User: What surface does this nanobody cover on its target, a DUF3775 domain-containing protein from Pseudomonadota?

Target: MITVNLDTISRLMDLARTFHAKEQVVIPQEPNSPSDDWALQALADHDDDEYYAEFESIIDDLEPDQQQEVVALMWLGRGDGTLEEWDDLLKQAGEQWNTRTADYLIAHPFLAEYLREGLDLQGYGEE

Starting nanobody: QVQLQESGGGLVQPGGSLRLSCIASGRTFSDFMFGWFRQVPGKERTFVSGIFWDASITYYVNSVKGRFTISRDRAKNTVYLQMNSLKPEDTAVYYCAANDLDYNKSYWGQGTQVTVSS

Predicted starting complex, target first:
């Protein structure tokens, strides 16, 4: 069971699909190198991308426990756990939570598909 | 364990072309980003280009835009960097990198030398 509004999740899915439909991006600032998070740094430097900015705003406006629901929903739809393990996925999302949740989520090119499958598994298939 | 093997470096004249390859192994690479970095002796590695394994979006630093093309062949577990219109300032050791997006963990190849000189 999730508390995040389904229309909010649908908007996040649309924004992620649009963001990942681009073919080429020029990086205004290079990632710090060598760094274990260079990919997230490259992604986060999309300062003038309106779809990224709206995605980030929506996620950042959610309460942390709702941000954790979105992460757990992605993991569920990706197959990291089953519906019976939902409380465990939520617990893991809470243990790993930080203020860069939007960046983490949108870094996944198939985020929208994962979220759709997660909603279907939770029984939200007609929205 | 992720392993990366680069190839395709060499000596080329200014204006020439090279194609670098990076063969990845050790696991499935869903939710990975791959990239190319380069290093000039005495300096730190710098980012050149990147690509998501499961998407078409690509990234380039301004100095290589329009001259370099990153791509990947998922069937061959290989990432490529096509380098055209090479300049002496492109001379460096080029490294393939892979980043596990879930854990912010990077893996690196051994590097391949690219030398552009007249």
């Amino acid at each position: 069971m999730i508390t995040v509004n389904l229309d909010t999740i649908s908007r996040l899915m649309d924004l992620a699909r649009t963001f990942h439909a681009k073919e080429q991006v020029v990086i205004p600032q290079e990632p710090n190198s060598p760094s274990d998070d260079w990919a997230l740094q490259a992604l986060a430097d999309h300062d003038d991308d309106e779809y990224y900015a709206e995605f980030e705003s929506i996620i950042d406006d959610l309460e942390p426990d709702q941000q954790q629901e979105v992460v757990a929903l992605m993991w569920l739809g990706r197959g990291d756990g089953t519906l019976e393990e939902w409380d465990d996925l939520l617990k893991q999302a809470g243990e790993q939570w930080n203020t860069r949740t939007a960046d983490y989520l949108i870094a996944h090119p198939f985020l929208a598909e994962y979220l759709r499958e997660g909603l279907d598994l939770q029984g939200y298939g007609e929205e | 364990q992720v392993q990366l093997q680069e190839s395709g470096g060499g000596l080329v004249q200014p204006g020439g072309s090279l194609r670098l390859s990076c063969i990845a192994s050790g696991r499935t690479f869903s939710d990975f980003m791959f990239g190319w970095f380069r290093q000039v002796p005495g300096k730190e590695r710098t980012f050149v280009s990147g690509i998501f394994w499961d998407a078409s979006i690509t990234y380039y630093v301004n100095s290589v835009k329009g001259r370099f093309t990153i791509s990947r062949d998922r069937a061959k577990n290989t990432v490529y960097l096509q380098m055209n219109s090479l300049k002496p300032e492109d001379t460096a050791v080029y490294y393939c990198a892979a980043n596990d997006l879930d854990y912010n963990k990077s893996y690196w190849g051994q590097g391949t030398q690219v030398t552009v000189s007249s």

Reply: It covers the target's stretch from His20 to His46, including a short strand and the helix bearing Trp38, plus a patch around Arg78, His108 and Pro109. Numbering runs sequentially along each chain, without an antibody scheme. Nothing here is measured; every structure and outcome is a prediction.

User: In the binder's CDR2, Ala55 rests against target Pro109, and Ser56 grazes target Lys22 and Glu23. Are glycine in place of Ala55 and valine in place of Ser56 likely to hurt the interaction?

Reply: No, they are predicted to help, and this mutant becomes the running best. Gly55 only brushes Pro109, while Val56 meets target Ala21 and binder Asp31 gains contact with target Tyr114. Valine's nonpolar surface may suit Ala21, though neither edit is isolated.

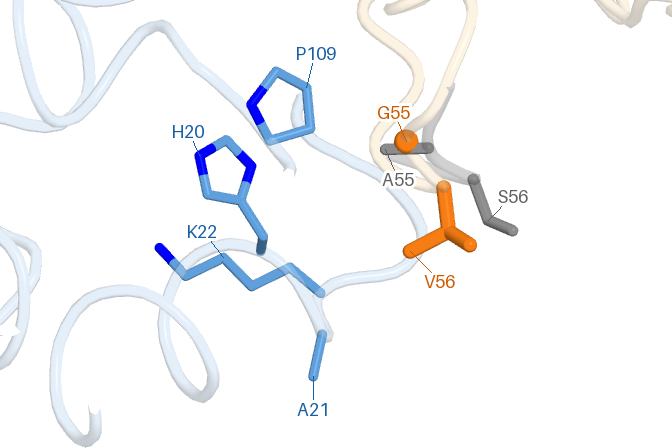
Valine in place of Ser56 and glycine in place of Ala55 near target His20, Ala21, Lys22 and Pro109, with old side chains gray, new ones orange and target residues blue. Throughout, dashed lines are the polar contacts of just the one model drawn; the text goes by what most predictions agree on, which may be fewer bonds.

User: Thr58 makes backbone hydrogen bonds with target Glu23 and Val25, and Gly55 skims target Pro109. Any binding penalty from serine in place of Gly55 and phenylalanine in place of Thr58?

Reply: None; the prediction is a bonus, and both carry forward. Ser55 hydrogen-bonds to target His20's side chain and backbone and touches Pro109. Phe58 lies against Glu23, its backbone now pairing with target Gln24 and Val26. Either the serine's bonds or the shifted pairing could be responsible.

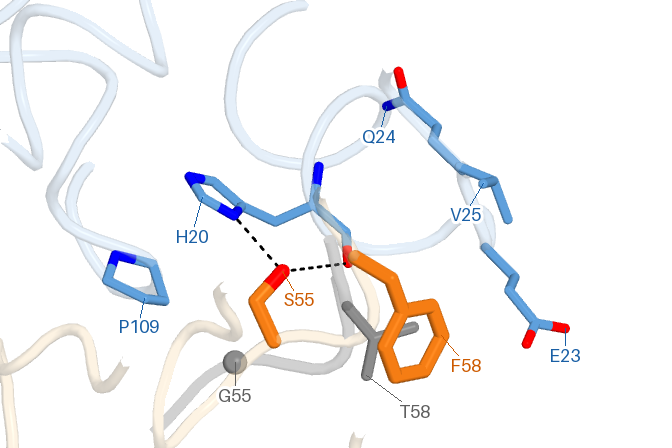
Phenylalanine in place of Thr58 and serine in place of Gly55, near target His20, Glu23, Gln24, Val25 and Pro109.

User: Gly35 grazes target Trp38, Ser55 bonds to target His20, and Tyr59 covers target Val26, Pro28 and Ala42 while hydrogen-bonding to His46. Which way does affinity move with tyrosine in place of Gly35, threonine in place of Ser55 and asparagine in place of Tyr59?

Reply: Sharply downward, by prediction, so the running best stands. No reliable complex emerges. Tyr35 might crowd Trp38, and Asn59 offers much less nonpolar surface, but the blame cannot be divided.

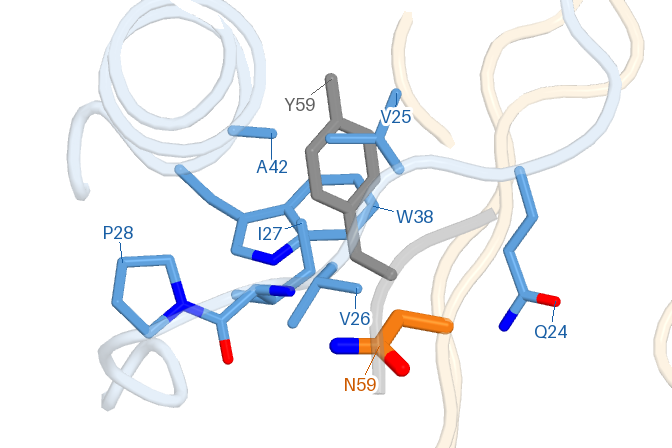
Asparagine in place of Tyr59, near target Val26, Pro28, Trp38 and Ala42.

User: Asp102 in CDR3 forms a salt bridge with target Arg78 and hydrogen-bonds to target Tyr104 and His108. I'm worried that phenylalanine in place of Asp102, with lysine in place of Tyr59 by target His46, might wreck binding. Should I be?

Reply: Yes, binding is predicted to worsen greatly, with no dependable pose, and both edits are dropped. Phenylalanine cannot supply those polar bonds, and lysine brings charge to a largely nonpolar patch; either could suffice.

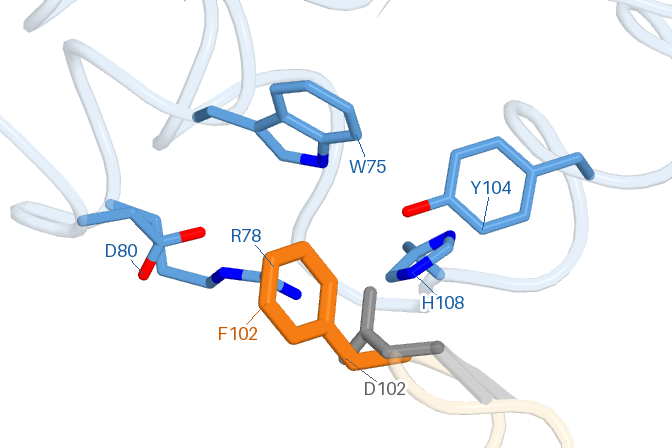
Phenylalanine in place of Asp102, laid onto the earlier design's pose near target Arg78, Tyr104 and His108.

User: Asp54 sits against target Pro109 and Phe110. Is glycine in place of Asp54 a gain-of-affinity substitution?

Reply: Yes, predicted affinity improves, giving a new running best. Gly54 hardly reaches either residue, but binder Val56 gains contact with target Ala21, and binder Leu101 with target His108. Removing a charge from beside nonpolar rings may help, as may a more flexible turn.

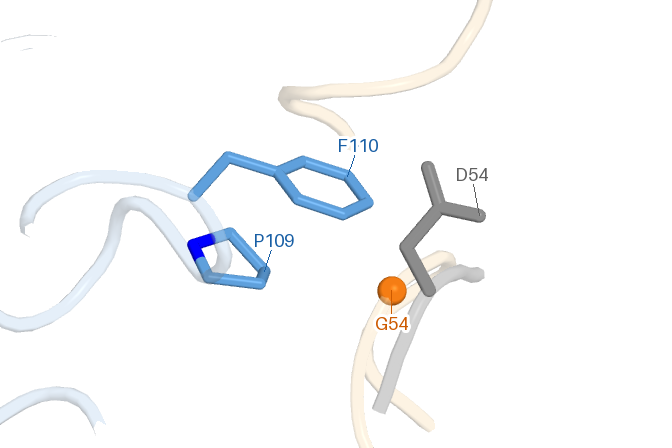
Glycine in place of Asp54, near target Pro109 and Phe110.

User: Gly35 has only glancing contact with target Trp38. Is valine in place of Gly35 likely to hurt?

Reply: Yes, the prediction is far worse and gives no trustworthy pose, so glycine stays. Together with the tyrosine mutant, this suggests there is little room for a side chain beside Trp38.

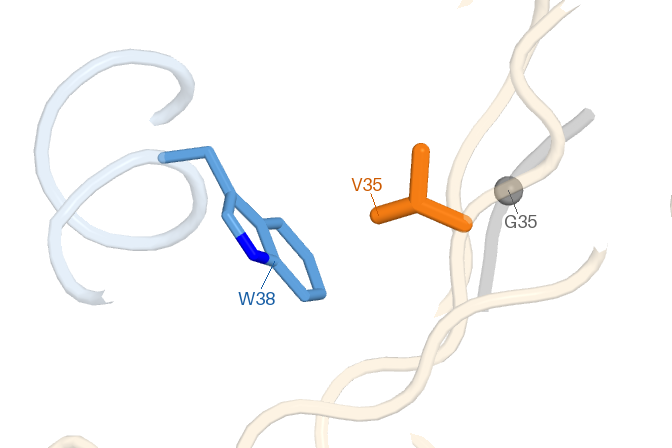
Valine in place of Gly35, near target Trp38.

User: Thr28 has no steady target contact, Ser30 touches target Phe110, and Phe58 leans on target Glu23. Any penalty from asparagine in place of Thr28, aspartate in place of Ser30 and threonine in place of Phe58?

Reply: None; a bonus is predicted, and all three join the running best. Asn28 makes no lasting contact, and Asp30 still touches Phe110. Thr58 keeps the pairing with target Gln24 and Val26 and adds a hydrogen bond to Gln24's backbone, while binder Phe52 gains target His20 and Pro109. Some other contacts lapse, and no edit earns sole credit, but the pairing evidently does not need phenylalanine.

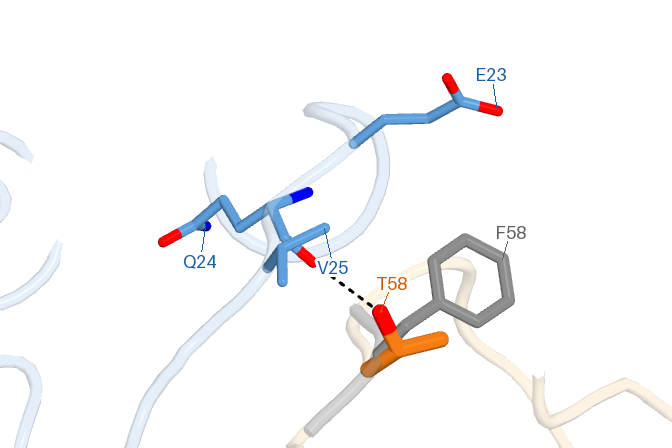
Threonine in place of Phe58, near target Glu23, Gln24 and Val25.

User: Asn99 hydrogen-bonds to target Asp36's backbone and touches target Trp38 and Ala39. Where does affinity go with methionine in place of Asn99?

Reply: Downward in the prediction, so asparagine stays. Met99 touches target Asp37, Trp38 and Ala39 but loses the hydrogen bond, which apparently matters more than added bulk.

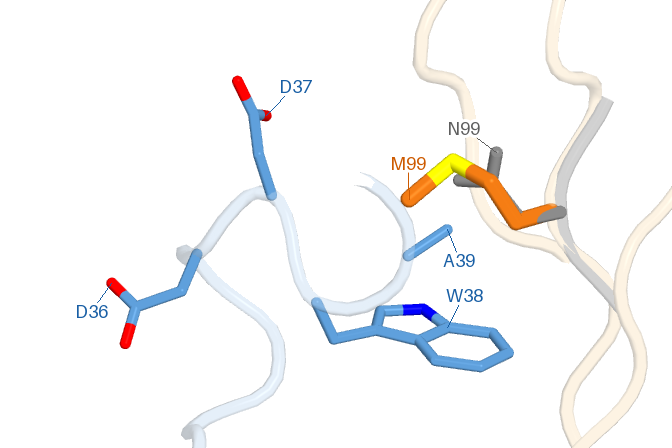
Methionine in place of Asn99, near target Asp36, Asp37, Trp38 and Ala39.

User: Tyr59 spans target Val26, Pro28, Ala42 and His46. Should I worry about leucine in place of Tyr59?

Reply: Yes, predicted binding is much worse, and tyrosine stays. Leu59 keeps the nonpolar neighbors but loses His46, hydrogen bond included. Hydrophobicity alone seems insufficient without tyrosine's reach and hydroxyl.

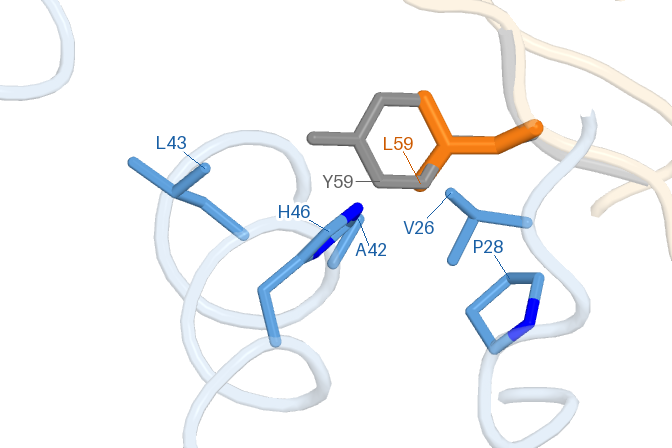
Leucine in place of Tyr59, near target Val26, Pro28, Ala42 and His46.

User: Asp30 touches target Phe110, and Val56 touches target Ala21 and Glu23. Do asparagine in place of Asp30 and isoleucine in place of Val56 gain affinity?

Reply: No, they reduce predicted affinity and are discarded. Asn30 keeps Phe110, Ile56 trades Ala21 for target Lys22, and binder Phe52 and Ile57 both lose target His20. The larger side chain may displace CDR2, though the lost charge could also matter.

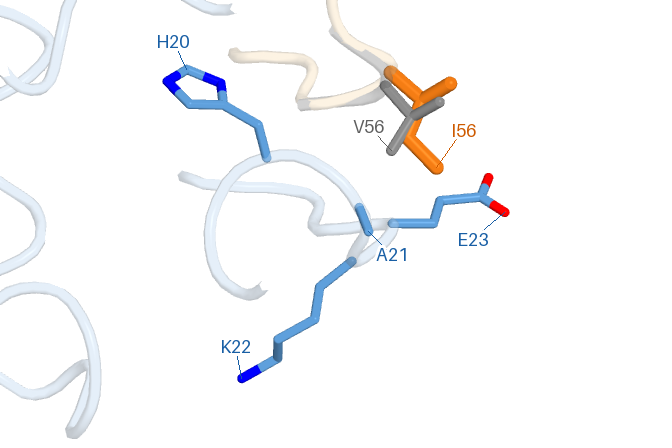
Isoleucine in place of Val56, near target His20, Ala21, Lys22 and Glu23.

User: Met33 in CDR1 nestles against target Trp38 and Ala39. Is tryptophan in place of Met33 likely to hurt?

Reply: Yes, severely, according to the prediction, so methionine stays. No convincing pose is found, probably because a rigid double ring cannot fit where the flexible chain does.

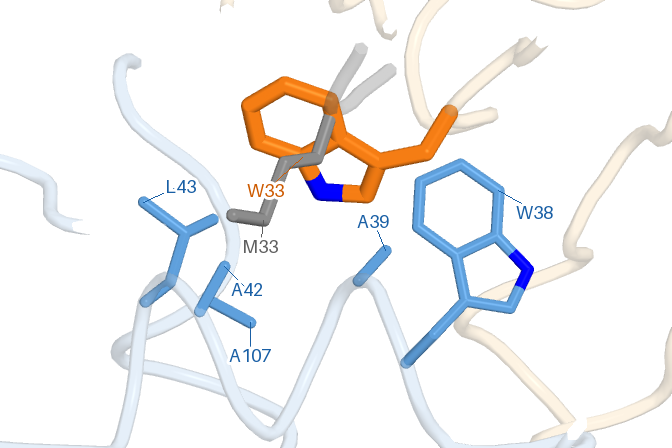
Tryptophan in place of Met33, near target Trp38, Ala39, Ala42 and Leu43.

User: Asp30 meets target Phe110, Met33 meets target Trp38 and Ala39, and Tyr59 bonds to target His46. Any penalty from isoleucine in place of Asp30, leucine in place of Met33 and phenylalanine in place of Tyr59?

Reply: Yes, a predicted penalty, so none is kept. Ile30 and Leu33 retain the same partners, while Phe59 gains target Leu43 and loses His46. The missing hydroxyl is a plausible cause, although it is not isolated.

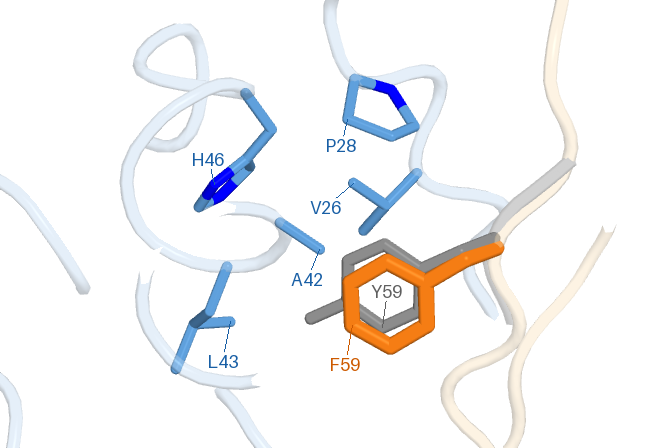
Phenylalanine in place of Tyr59, near target Val26, Pro28, Leu43 and His46.

User: Phe52 contacts target His20, Leu43, Ala107 and Pro109, Thr58 bonds to target Gln24 and Val26, and Ser106 hydrogen-bonds to target Trp38. Which direction does affinity take with leucine in place of Phe52, aspartate in place of Thr58 and threonine in place of Ser106?

Reply: Steeply downward in the model, leaving the running best unchanged. Leu52 reaches only Leu43. Asp58 keeps the backbone pairing but loses the extra bond to Gln24, and Thr106 still bonds to Trp38. An underfilled pocket at position 52 is a likely contributor.

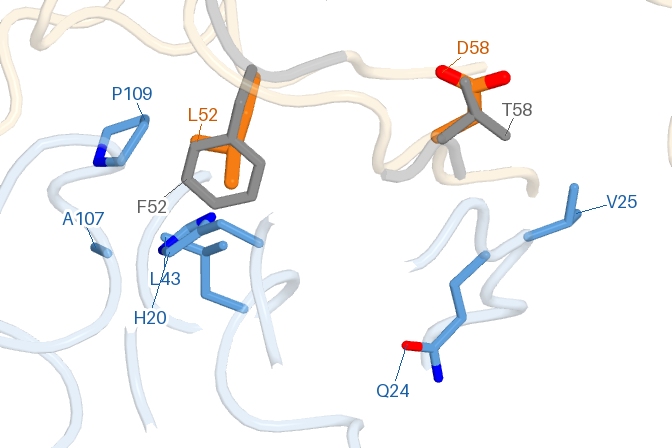
Leucine in place of Phe52 and aspartate in place of Thr58, near target His20, Gln24, Leu43, Ala107 and Pro109.

User: Asp102 engages target Arg78, Tyr104 and His108. Should I fear for binding with glutamate in place of Asp102?

Reply: Yes, it is predicted to suffer badly, with no credible pose, so aspartate stays. The charge is unchanged, which suggests this polar network also demands aspartate's shorter length.

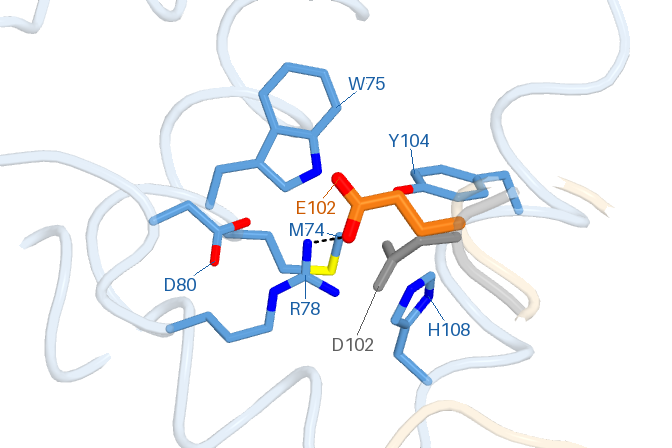
Glutamate in place of Asp102, near target Arg78, Tyr104 and His108.

User: Asp30 borders target Phe110, and Phe34 just brushes target Trp38. Are arginine in place of Asp30 and aspartate in place of Phe34 a gain in affinity?

Reply: No, predicted affinity falls greatly, and both are dropped. Their own contacts persist, explaining little, but binder Phe52 and Ile57 lose target His20. Position 34 usually faces a nanobody's core, where a charge could disturb the fold.

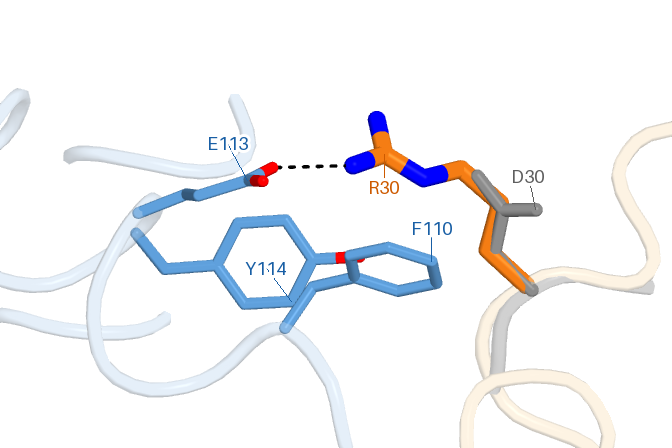
Arginine in place of Asp30, near target Phe110, Glu113 and Tyr114.

User: Phe52 sits among target His20, Leu43, Ala107 and Pro109, while Tyr59 bonds to target His46 and Ser106 to target Trp38. Are arginine in place of Phe52, phenylalanine in place of Tyr59 and aspartate in place of Ser106 likely to hurt?

Reply: Yes, heavily; the prediction settles on no clear pose, and the running best holds. Arginine may be a poor match for that mostly nonpolar pocket, and the other edits put hydrogen bonds at risk.

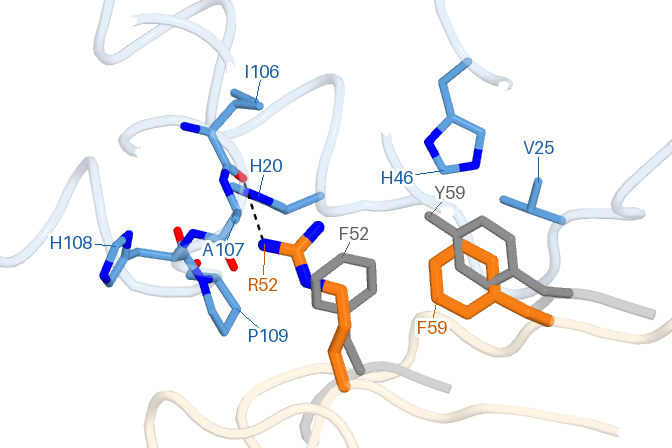
Arginine in place of Phe52 and phenylalanine in place of Tyr59, near target His20, His46, Ala107 and Pro109.

User: Tyr59, Asp102 and Ser106 make polar contacts with target His46, Arg78 and Trp38, respectively. Any penalty from glutamate in place of Tyr59, serine in place of Asp102 and methionine in place of Ser106?

Reply: Yes, a large predicted one, so none carries forward. No pose is reliable. Giving up an aromatic ring, a salt bridge and a hydrogen bond together probably costs too much.

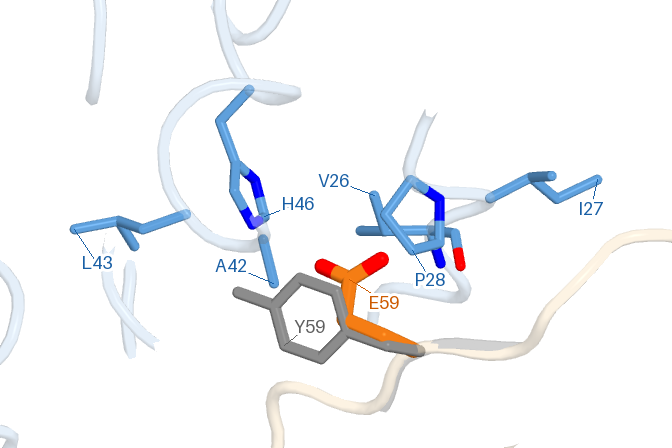
Glutamate in place of Tyr59, laid onto the earlier design's pose near target Val26, Pro28, Ala42 and His46.

User: Gly54 skims target Pro109 and Phe110, and Ser55 hydrogen-bonds to target His20. Which way does affinity move with alanine in place of Gly54 and glycine in place of Ser55?

Reply: Downward, as modelled, so neither is kept. Ala54 sits more snugly against Pro109 and Phe110, but Gly55 gives up the His20 bonds, and binder Ile57 loses His20 too. Those losses may outweigh the added packing.

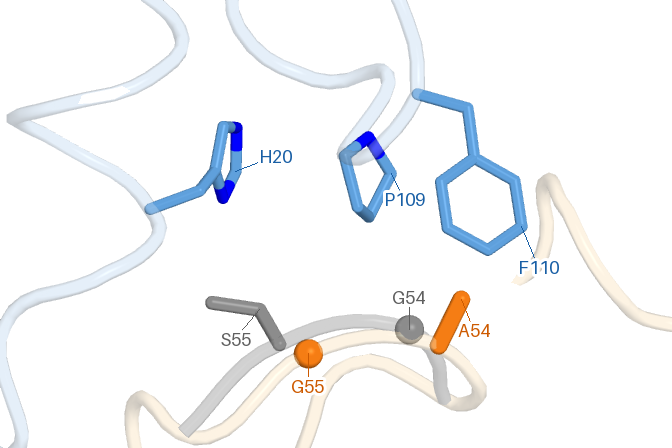
Glycine in place of Ser55 and alanine in place of Gly54, near target His20, Pro109 and Phe110.

User: Which design is best overall?

Reply: The one carrying Asn28, Asp30, Gly54, Ser55 and Val56, with Thr58 restored. It is predicted to bind far better than the start, with moderate confidence in its interface.

Final nanobody: QVQLQESGGGLVQPGGSLRLSCIASGRNFDDFMFGWFRQVPGKERTFVSGIFWGSVITYYVNSVKGRFTISRDRAKNTVYLQMNSLKPEDTAVYYCAANDLDYNKSYWGQGTQVTVSS

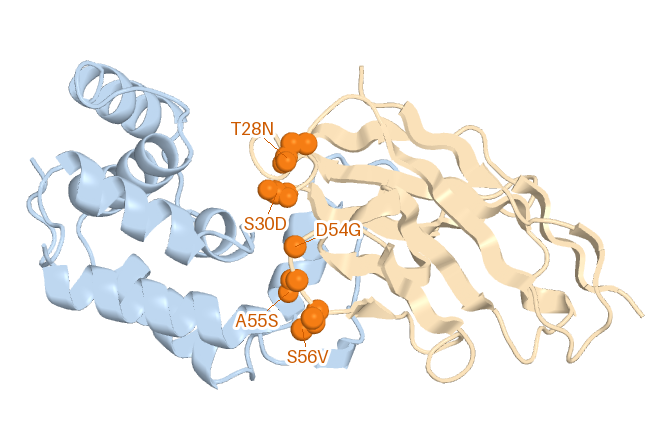
The whole final complex, with the target pale blue, the binder pale orange and side chains that differ from the start as orange spheres.

User: What does this target want from a binder?

Reply: The predictions favor precisely sized side chains. Binder position 102 wants aspartate facing target Arg78, Tyr104 and His108, and position 59 wants tyrosine, covering nonpolar surface while bonding to target His46. Around target Trp38, they favor flexible Met33, an unfilled Gly35, and Asn99 bonding to the nearby backbone.

In CDR2 they favor glycine over aspartate at 54. On evidence from combined edits, they also favor aromatic Phe52, Ser55 bonding to target His20, compact Val56, and Thr58 paired with the target's strand.

Avoid bulk at 33 and 35, a longer acid at 102, and swapping hydrogen bonds for nonpolar contact at 59 or 99. Charges at 34, 52 or 59, and edits that pull CDR2 away from target His20, also appear only in mutants predicted to bind worse.